The target is a cytoplasmic protein from Rathayibacter.

Target sequence (possibly one domain of the protein): MDPDALEQLLTDLPGAEPGFPFGPGTRVWKVGGKVFALESELRGRACISVKALPENVVHLVAGVDGVDPGYHLNKTHWVTVDLARVDPGLAGELVQESHAIIVAKLPRRLRLSLDGTSSGSLSEDD

Starting minibinder: GEEKYEEYDELFDELVELFEKAGTSEFNLEKVEKIYKRYKKVVPKEEAIYVDSRVEELKKKYQ

Backbone model:
């Protein structure tokens, strides 16, 4: 997957915030204070680790070359994606799914703040 | 089983938030150590390396 395309995807996800809680070399993305992606380099290969539903973790690891159990992470809920080997479309979907899994668990107030305009509620005062 | 993995992710997220305060007046090493102790009880050794390394570094820096 193109590094610039990945950066744009992550930056465009609602409420996504990057940081370096472990220091340089590992960039961590959060939404609502919860981690949904971790960028790293493993043996010179660019990787992204993302959360997935446990059943999907099992299917991805068994069925997709370049997807492994989460490196140094909770292997029930995380996979690590080799960005050079995995289809860019699938890698993008896995990033978006991880963000969606976390957003679905956020308190309603936080979820509404991520919509940007709250256009579904009321665009007028009072 | 699965509830241990939910606690693991919650403690991981909490530690990440605390680590991001490093270098600011809001950083609290005592709180890091308290949460880290709980984390180490539920997390397999191989899955704790990011956190282990960072806690060791922060303890050296902040005493």
């Amino acid at each position: 997957m193109d590094p610039d395309a990945l950066e744009q995807l992550l930056t465009d996800l609602p409420g996504a915030e990057p940081g370096f809680p472990f220091g340089p070399g590992t960039r961590v993305w959060k939404v609502g204070g919860k981690v949904f992606a971790l960028e790293s380099e493993l043996r010179g290969r660019a990787c992204i680790s993302v959360k997935a539903l446990p059943e999907n973790v099992v299917h991805l690891v068994a069925g997709v070359d370049g997807v492994d159990p989460g490196y140094h992470l909770n292997k029930t809920h995380w996979v690590t994606v080799d960005l050079a080997r995995v289809d860019p479309g699938l890698a993008g979907e896995l990033v978006q799914e991880s963000h969606a899994i976390i957003v679905a668990k956020l308190p309603r107030r936080l979820r509404l703040s991520l919509d940007g305009t709250s256009s579904g509620s009321l665009s007028e005062d009072d | 089983g699965e509830e241990k993995y939910e606690e693991y992710d919650e403690l991981f997220d909490e530690l990440v938030e605390l680590f991001e305060k490093a270098g600011t007046s809001e950083f609290n090493l005592e709180k890091v150590e308290k949460i880290y102790k709980r984390y180490k009880k539920v997390v397999p050794k191989e899955e704790a390396i990011y956190v282990d390394s960072r806690v060791e570094e922060l303890k050296k820096k902040y005493q």

All structures and binding effects here are computed predictions, and experiments might show otherwise.

Problem: Glu47, in the binder's third helix, lies against target Leu73, Asn74 and Lys75. What does shortening it with E47D do?

Solution: Predicted binding is about the same, so the starting design remains the reference, the best design so far. Asp47 keeps the Leu73 contact and forms a salt bridge with Lys75, which may offset the packing it loses.

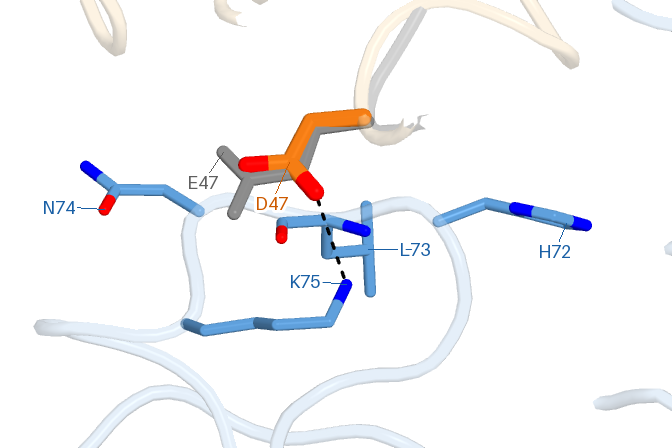
E47D near target Leu73, Asn74 and Lys75, with the old side chain gray, the new one orange and target residues blue. Each close-up shows one of several predicted models, with close polar atoms joined by dashes; the description keeps to bonds found in a majority of the models.

Problem: Binder Tyr5, in the first helix, rests on target Thr76 and His77, and binder Ile49, in the third, on target His72. How do Y5D and I49V fare together?

Solution: This variant is predicted to bind better and becomes the reference. Asp5 hydrogen-bonds to Thr76, and Val49 still touches His72. Less bulk may suit one or both sites, but neither mutation can be credited alone.

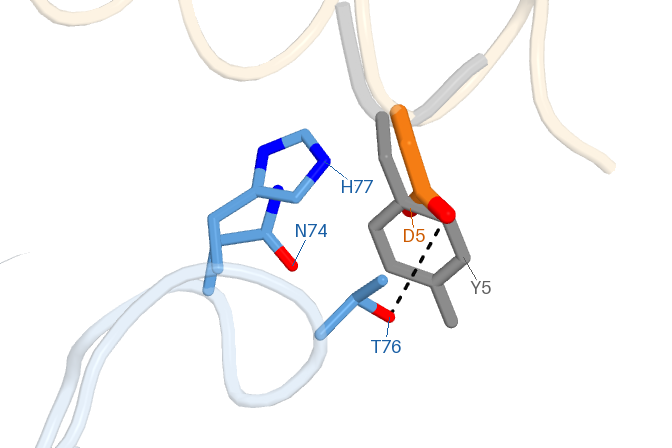
Y5D near target Asn74, Thr76 and His77.

Problem: In the binder's third helix, the Glu46 backbone and Val49 meet target His72, while Arg54 touches target Phe22 and hydrogen-bonds to the backbone of target Pro21. What follows from E46D, V49M and R54F?

Solution: The variant is predicted to bind far worse. Both His72 contacts persist, and Phe54 lies against Pro21 and Phe22. Its ring cannot donate arginine's hydrogen bond, a plausible cause of the drop.

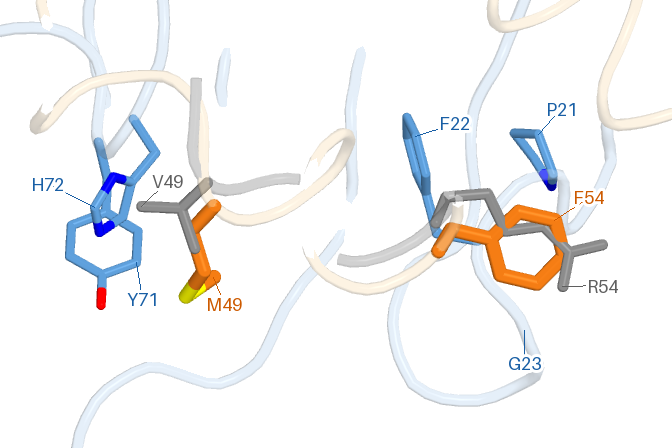
R54F and V49M near target Pro21, Phe22 and His72.

Problem: Binder Asp13, in the first helix, touches target Lys34 and hydrogen-bonds to the backbone of target Val35. What if D13W comes with E46T and V49Y, both beside target His72?

Solution: Worse binding is predicted. Trp13 reaches target Ile102, and the His72 contacts hold, but the Val35 hydrogen bond disappears, as do those from binder Asp9 to target Asn74 and His77. Extra packing may not repay these polar losses.

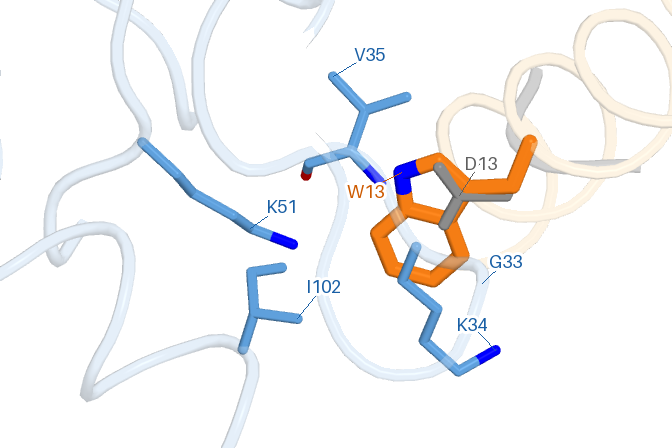
D13W near target Lys34, Val35 and Ile102.

Problem: In the binder's first helix, Phe12 covers target Phe22, Val35 and Leu73, and Val16 covers target Pro21, Phe22 and Val35. What do F12P and V16R do?

Solution: This variant is predicted to bind far worse, and it cannot be placed reliably on the target. Proline probably disrupts the helix, while arginine would bring charge to a nonpolar patch.

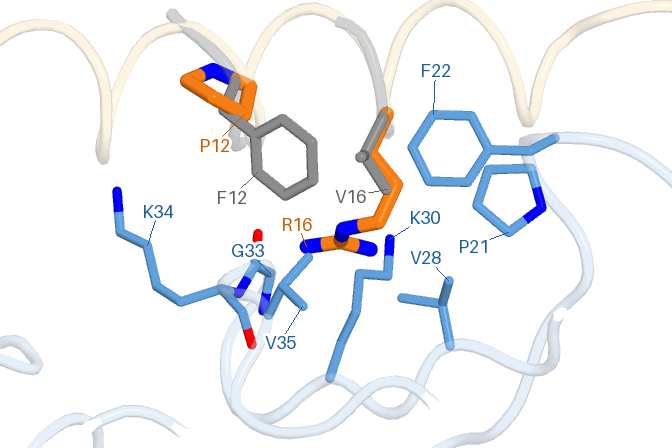
V16R and F12P laid onto the reference's pose, near target Pro21, Phe22 and Val35.

Problem: Along the same binder helix, Asp13 meets target Lys34 and Val35, and Phe19 leans on target Pro21 and Phe22. How do D13S and F19L compare with the reference?

Solution: The pair is predicted to bind worse. Both residues keep their partners, though binder Asp9 again loses its bonds to target Asn74 and His77. The missing charge near Lys34 or the smaller surface of Leu19 could also matter.

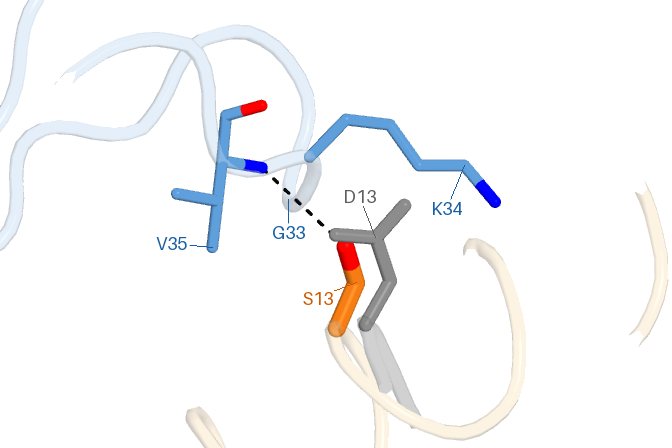
D13S near target Gly33, Lys34 and Val35.

Problem: Binder Asp5 hydrogen-bonds to target Thr76, and binder Arg54 to the backbone of target Pro21. What happens with D5Q and R54Y?

Solution: Predicted binding is far worse. Gln5 bonds to target Asn74 instead, and Tyr54 sits against target Pro21 and Phe22 without the backbone bond. This again suggests that a ring cannot replace Arg54.

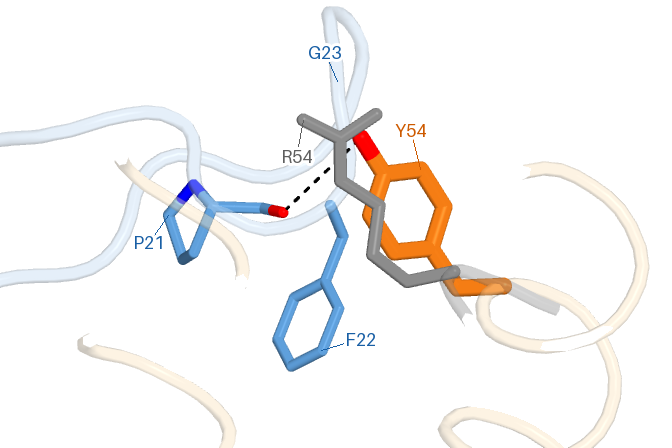
R54Y near target Pro21, Phe22 and Gly23.

Problem: Binder Asp13 contacts target Lys34 and Val35, while binder Val16 and Arg54 both meet target Pro21 and Phe22. What comes of D13Q, V16I and R54S?

Solution: The variant is predicted to bind far worse. Gln13 and Ile16 keep their partners, but Ser54 only grazes the target, binder Phe12 leaves Val35, and binder Asp9 loses hydrogen bonds. Removing Arg54 is a likely contributor, though it never changes alone.

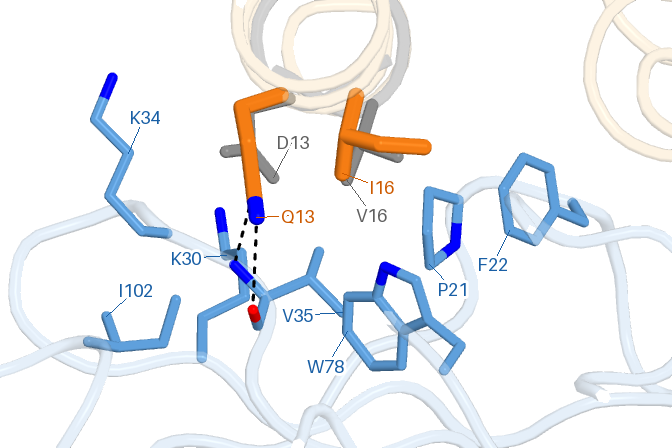
V16I and D13Q near target Pro21, Phe22, Lys34 and Val35.

Problem: Binder Asp5 bonds to target Thr76, and binder Val51, in the third helix, hardly reaches target Phe22. What do D5H and V51M change?

Solution: Predicted binding stays about level, and the reference stands. His5 makes only faint contact, while Met51 settles against Phe22. A loss and a gain may cancel, or both may be minor.

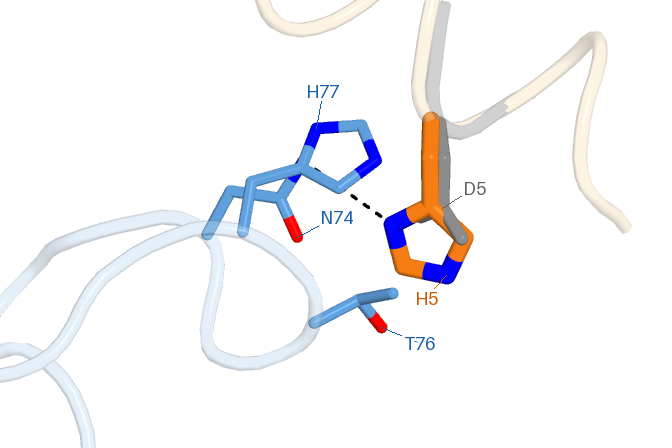
D5H near target Asn74, Thr76 and His77.

Problem: In the current reference, binder Glu47 touches target Leu73 and Lys75. How does E47D behave in this setting?

Solution: Again the variant is predicted to bind about as well, and it is set aside. Asp47 forms the salt bridge with Lys75, but binder Tyr50 loses contact with Leu73, perhaps balancing it.

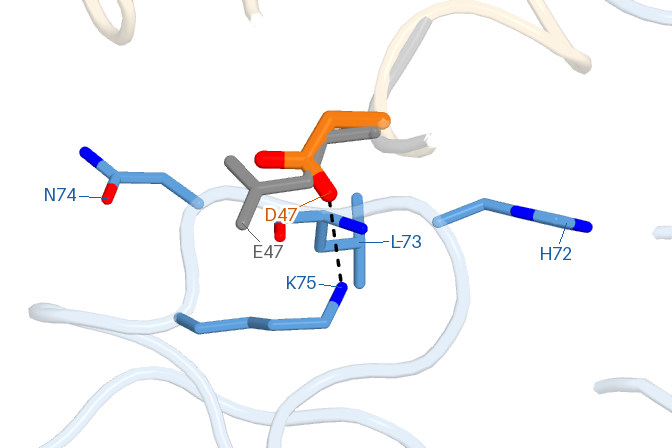
E47D near target His72, Leu73 and Lys75.

Problem: What if the same binder glutamate, against target Leu73 and Lys75, loses its charge through E47S?

Solution: Little changes in predicted binding, so the reference is kept. Ser47 hydrogen-bonds to the Leu73 backbone, suggesting that this position has several comparable ways to meet the loop.

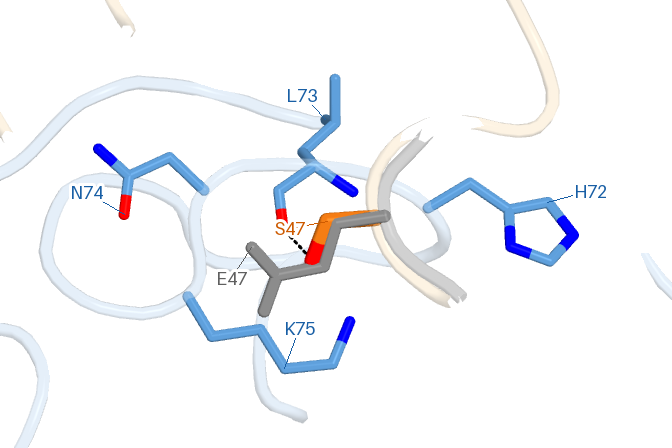
E47S near target Leu73, Asn74 and Lys75.

Problem: Binder Glu46 hydrogen-bonds through its backbone to target His72. What does reversing its charge with E46R do?

Solution: The variant is predicted to bind much like the reference and is not kept. Arg46 makes the same bond, which probably explains the tolerance, since a backbone contact depends little on the side chain.

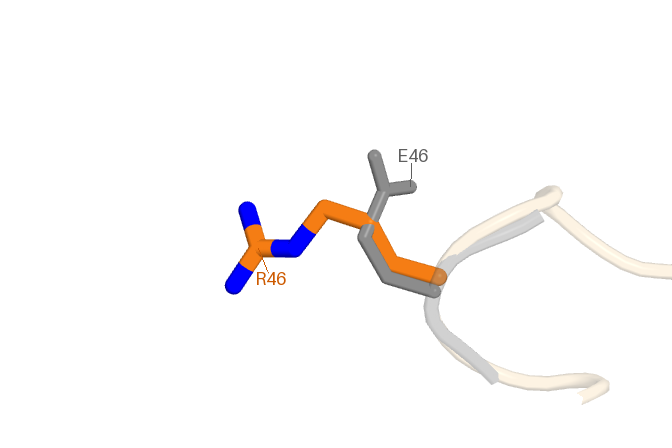
E46R, with no target residue close enough to be drawn.

Problem: Binder Tyr8, in the first helix, lies against target Asn74 and hydrogen-bonds to its backbone. How does Y8E fare?

Solution: Better binding is predicted, making this the new reference. Glu8 hydrogen-bonds to Asn74, binder Asp5 takes over from Asp9 in bonding to it too, and binder Glu46 gains a salt bridge with target Lys75. A flexible acid may suit this polar, lysine-bearing loop better than a ring.

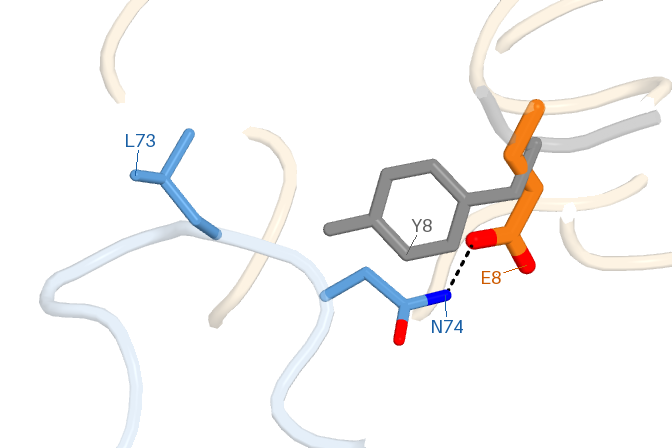
Y8E near target Leu73 and Asn74.

Problem: Binder Val16 covers target Pro21, Phe22 and Val35, and binder Glu20, a turn further along, touches Pro21 and forms a salt bridge with target Lys30. What results from V16A and E20I?

Solution: The variant is predicted to bind worse. Ala16 reaches only Pro21, and Ile20 touches target Gly19. Thinner nonpolar packing and the lost salt bridge may both count, although binder Glu17 now pairs with Lys30.

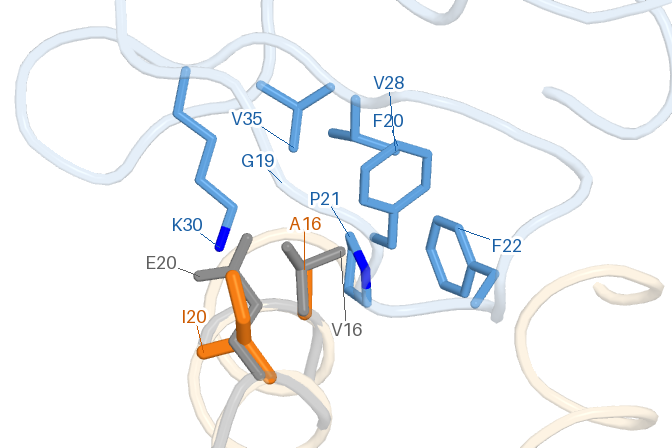
V16A and E20I near target Gly19, Pro21, Phe22 and Lys30.

Problem: Binder Phe12 rests on target Phe22 and Val35, binder Glu20 pairs with target Lys30, and binder Glu47 meets target Leu73 through Lys75. What do F12L, E20F and E47Y do?

Solution: Together they are predicted to bind worse. Leu12 scarcely reaches Phe22, Phe20 spreads over target Pro18, Gly19, Pro21 and Lys30 without a salt bridge, and Tyr47 loses the bond to the Lys75 backbone. The new rings apparently fail to compensate for these losses.

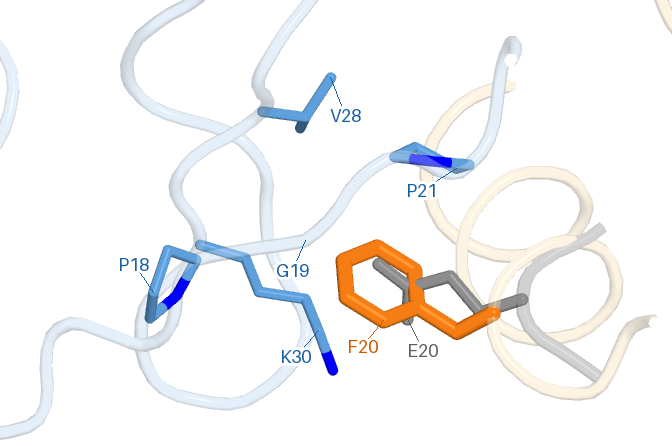
E20F near target Pro18, Gly19, Pro21 and Lys30.

Problem: Binder Asp9, in the first helix, pairs with target Lys51 and bonds to target His77. In the binder's third helix, Glu47 meets target Leu73 through Lys75, and Tyr50 rests on target Phe22, Leu38, His72 and Leu73. What follows from D9E, E47D and Y50R?

Solution: This variant is predicted to bind better and becomes the reference. The longer Glu9 forms salt bridges with target Lys34, Lys51 and Lys105, and Asp47 with Lys75. Arg50 keeps most of tyrosine's packing and hydrogen-bonds to the backbone of target Tyr71. Because E47D alone is neutral in earlier settings, the gain probably involves one or both of the other mutations.

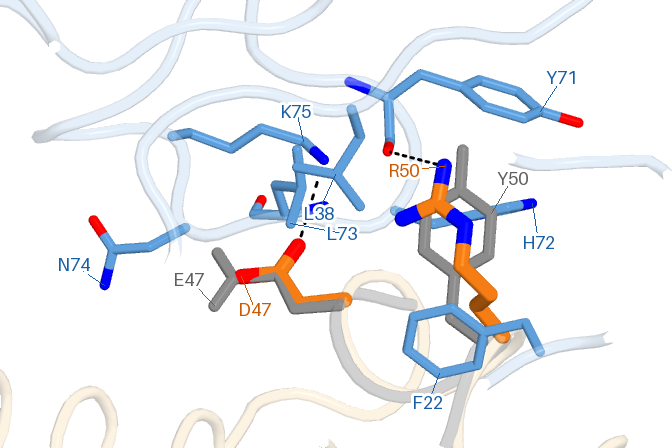
Y50R and E47D near target Phe22, Leu38, Tyr71, His72 and Lys75.

That variant is the best overall. It carries Y5D, Y8E, D9E, E47D, I49V and Y50R, and is predicted to bind far better than the starting design.

Final sequence: GEEKDEEEEELFDELVELFEKAGTSEFNLEKVEKIYKRYKKVVPKEDAVRVDSRVEELKKKYQ

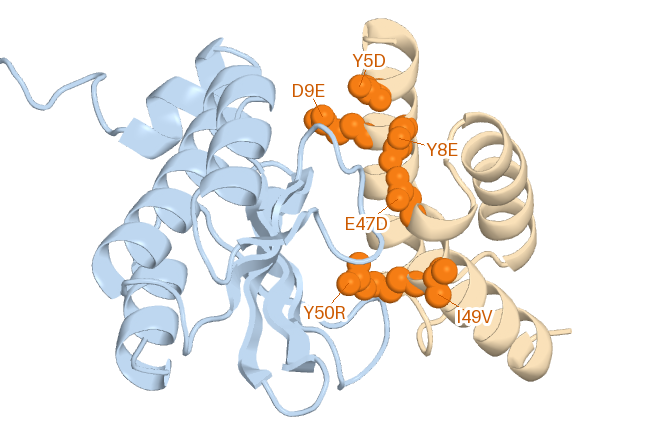
The final complex, with the target pale blue, the binder pale orange and side chains that differ from the start as orange spheres.

Against this target, the predictions favor a nonpolar center bordered by acids. Binder Phe12, Val16 and Phe19 cover the patch around target Pro21, Phe22 and Val35. Binder Glu9, Asp13 and Glu20 pair with target lysines, while binder Asp5 and Glu8 hydrogen-bond to the loop around target Asn74. From the binder's third helix, Arg50 and Arg54 each combine packing on target Phe22 with a hydrogen bond to the target backbone. Binder positions 46 and 47 tolerate other polar residues.

The predictions disfavor variants that replace binder Arg54, remove the charge at 13 or 20, shrink the central nonpolar residues, or put proline and charge among them. Those mutations all come in combinations, so their individual costs are inferred, and Y8E is the only predicted gain shown by a mutation on its own.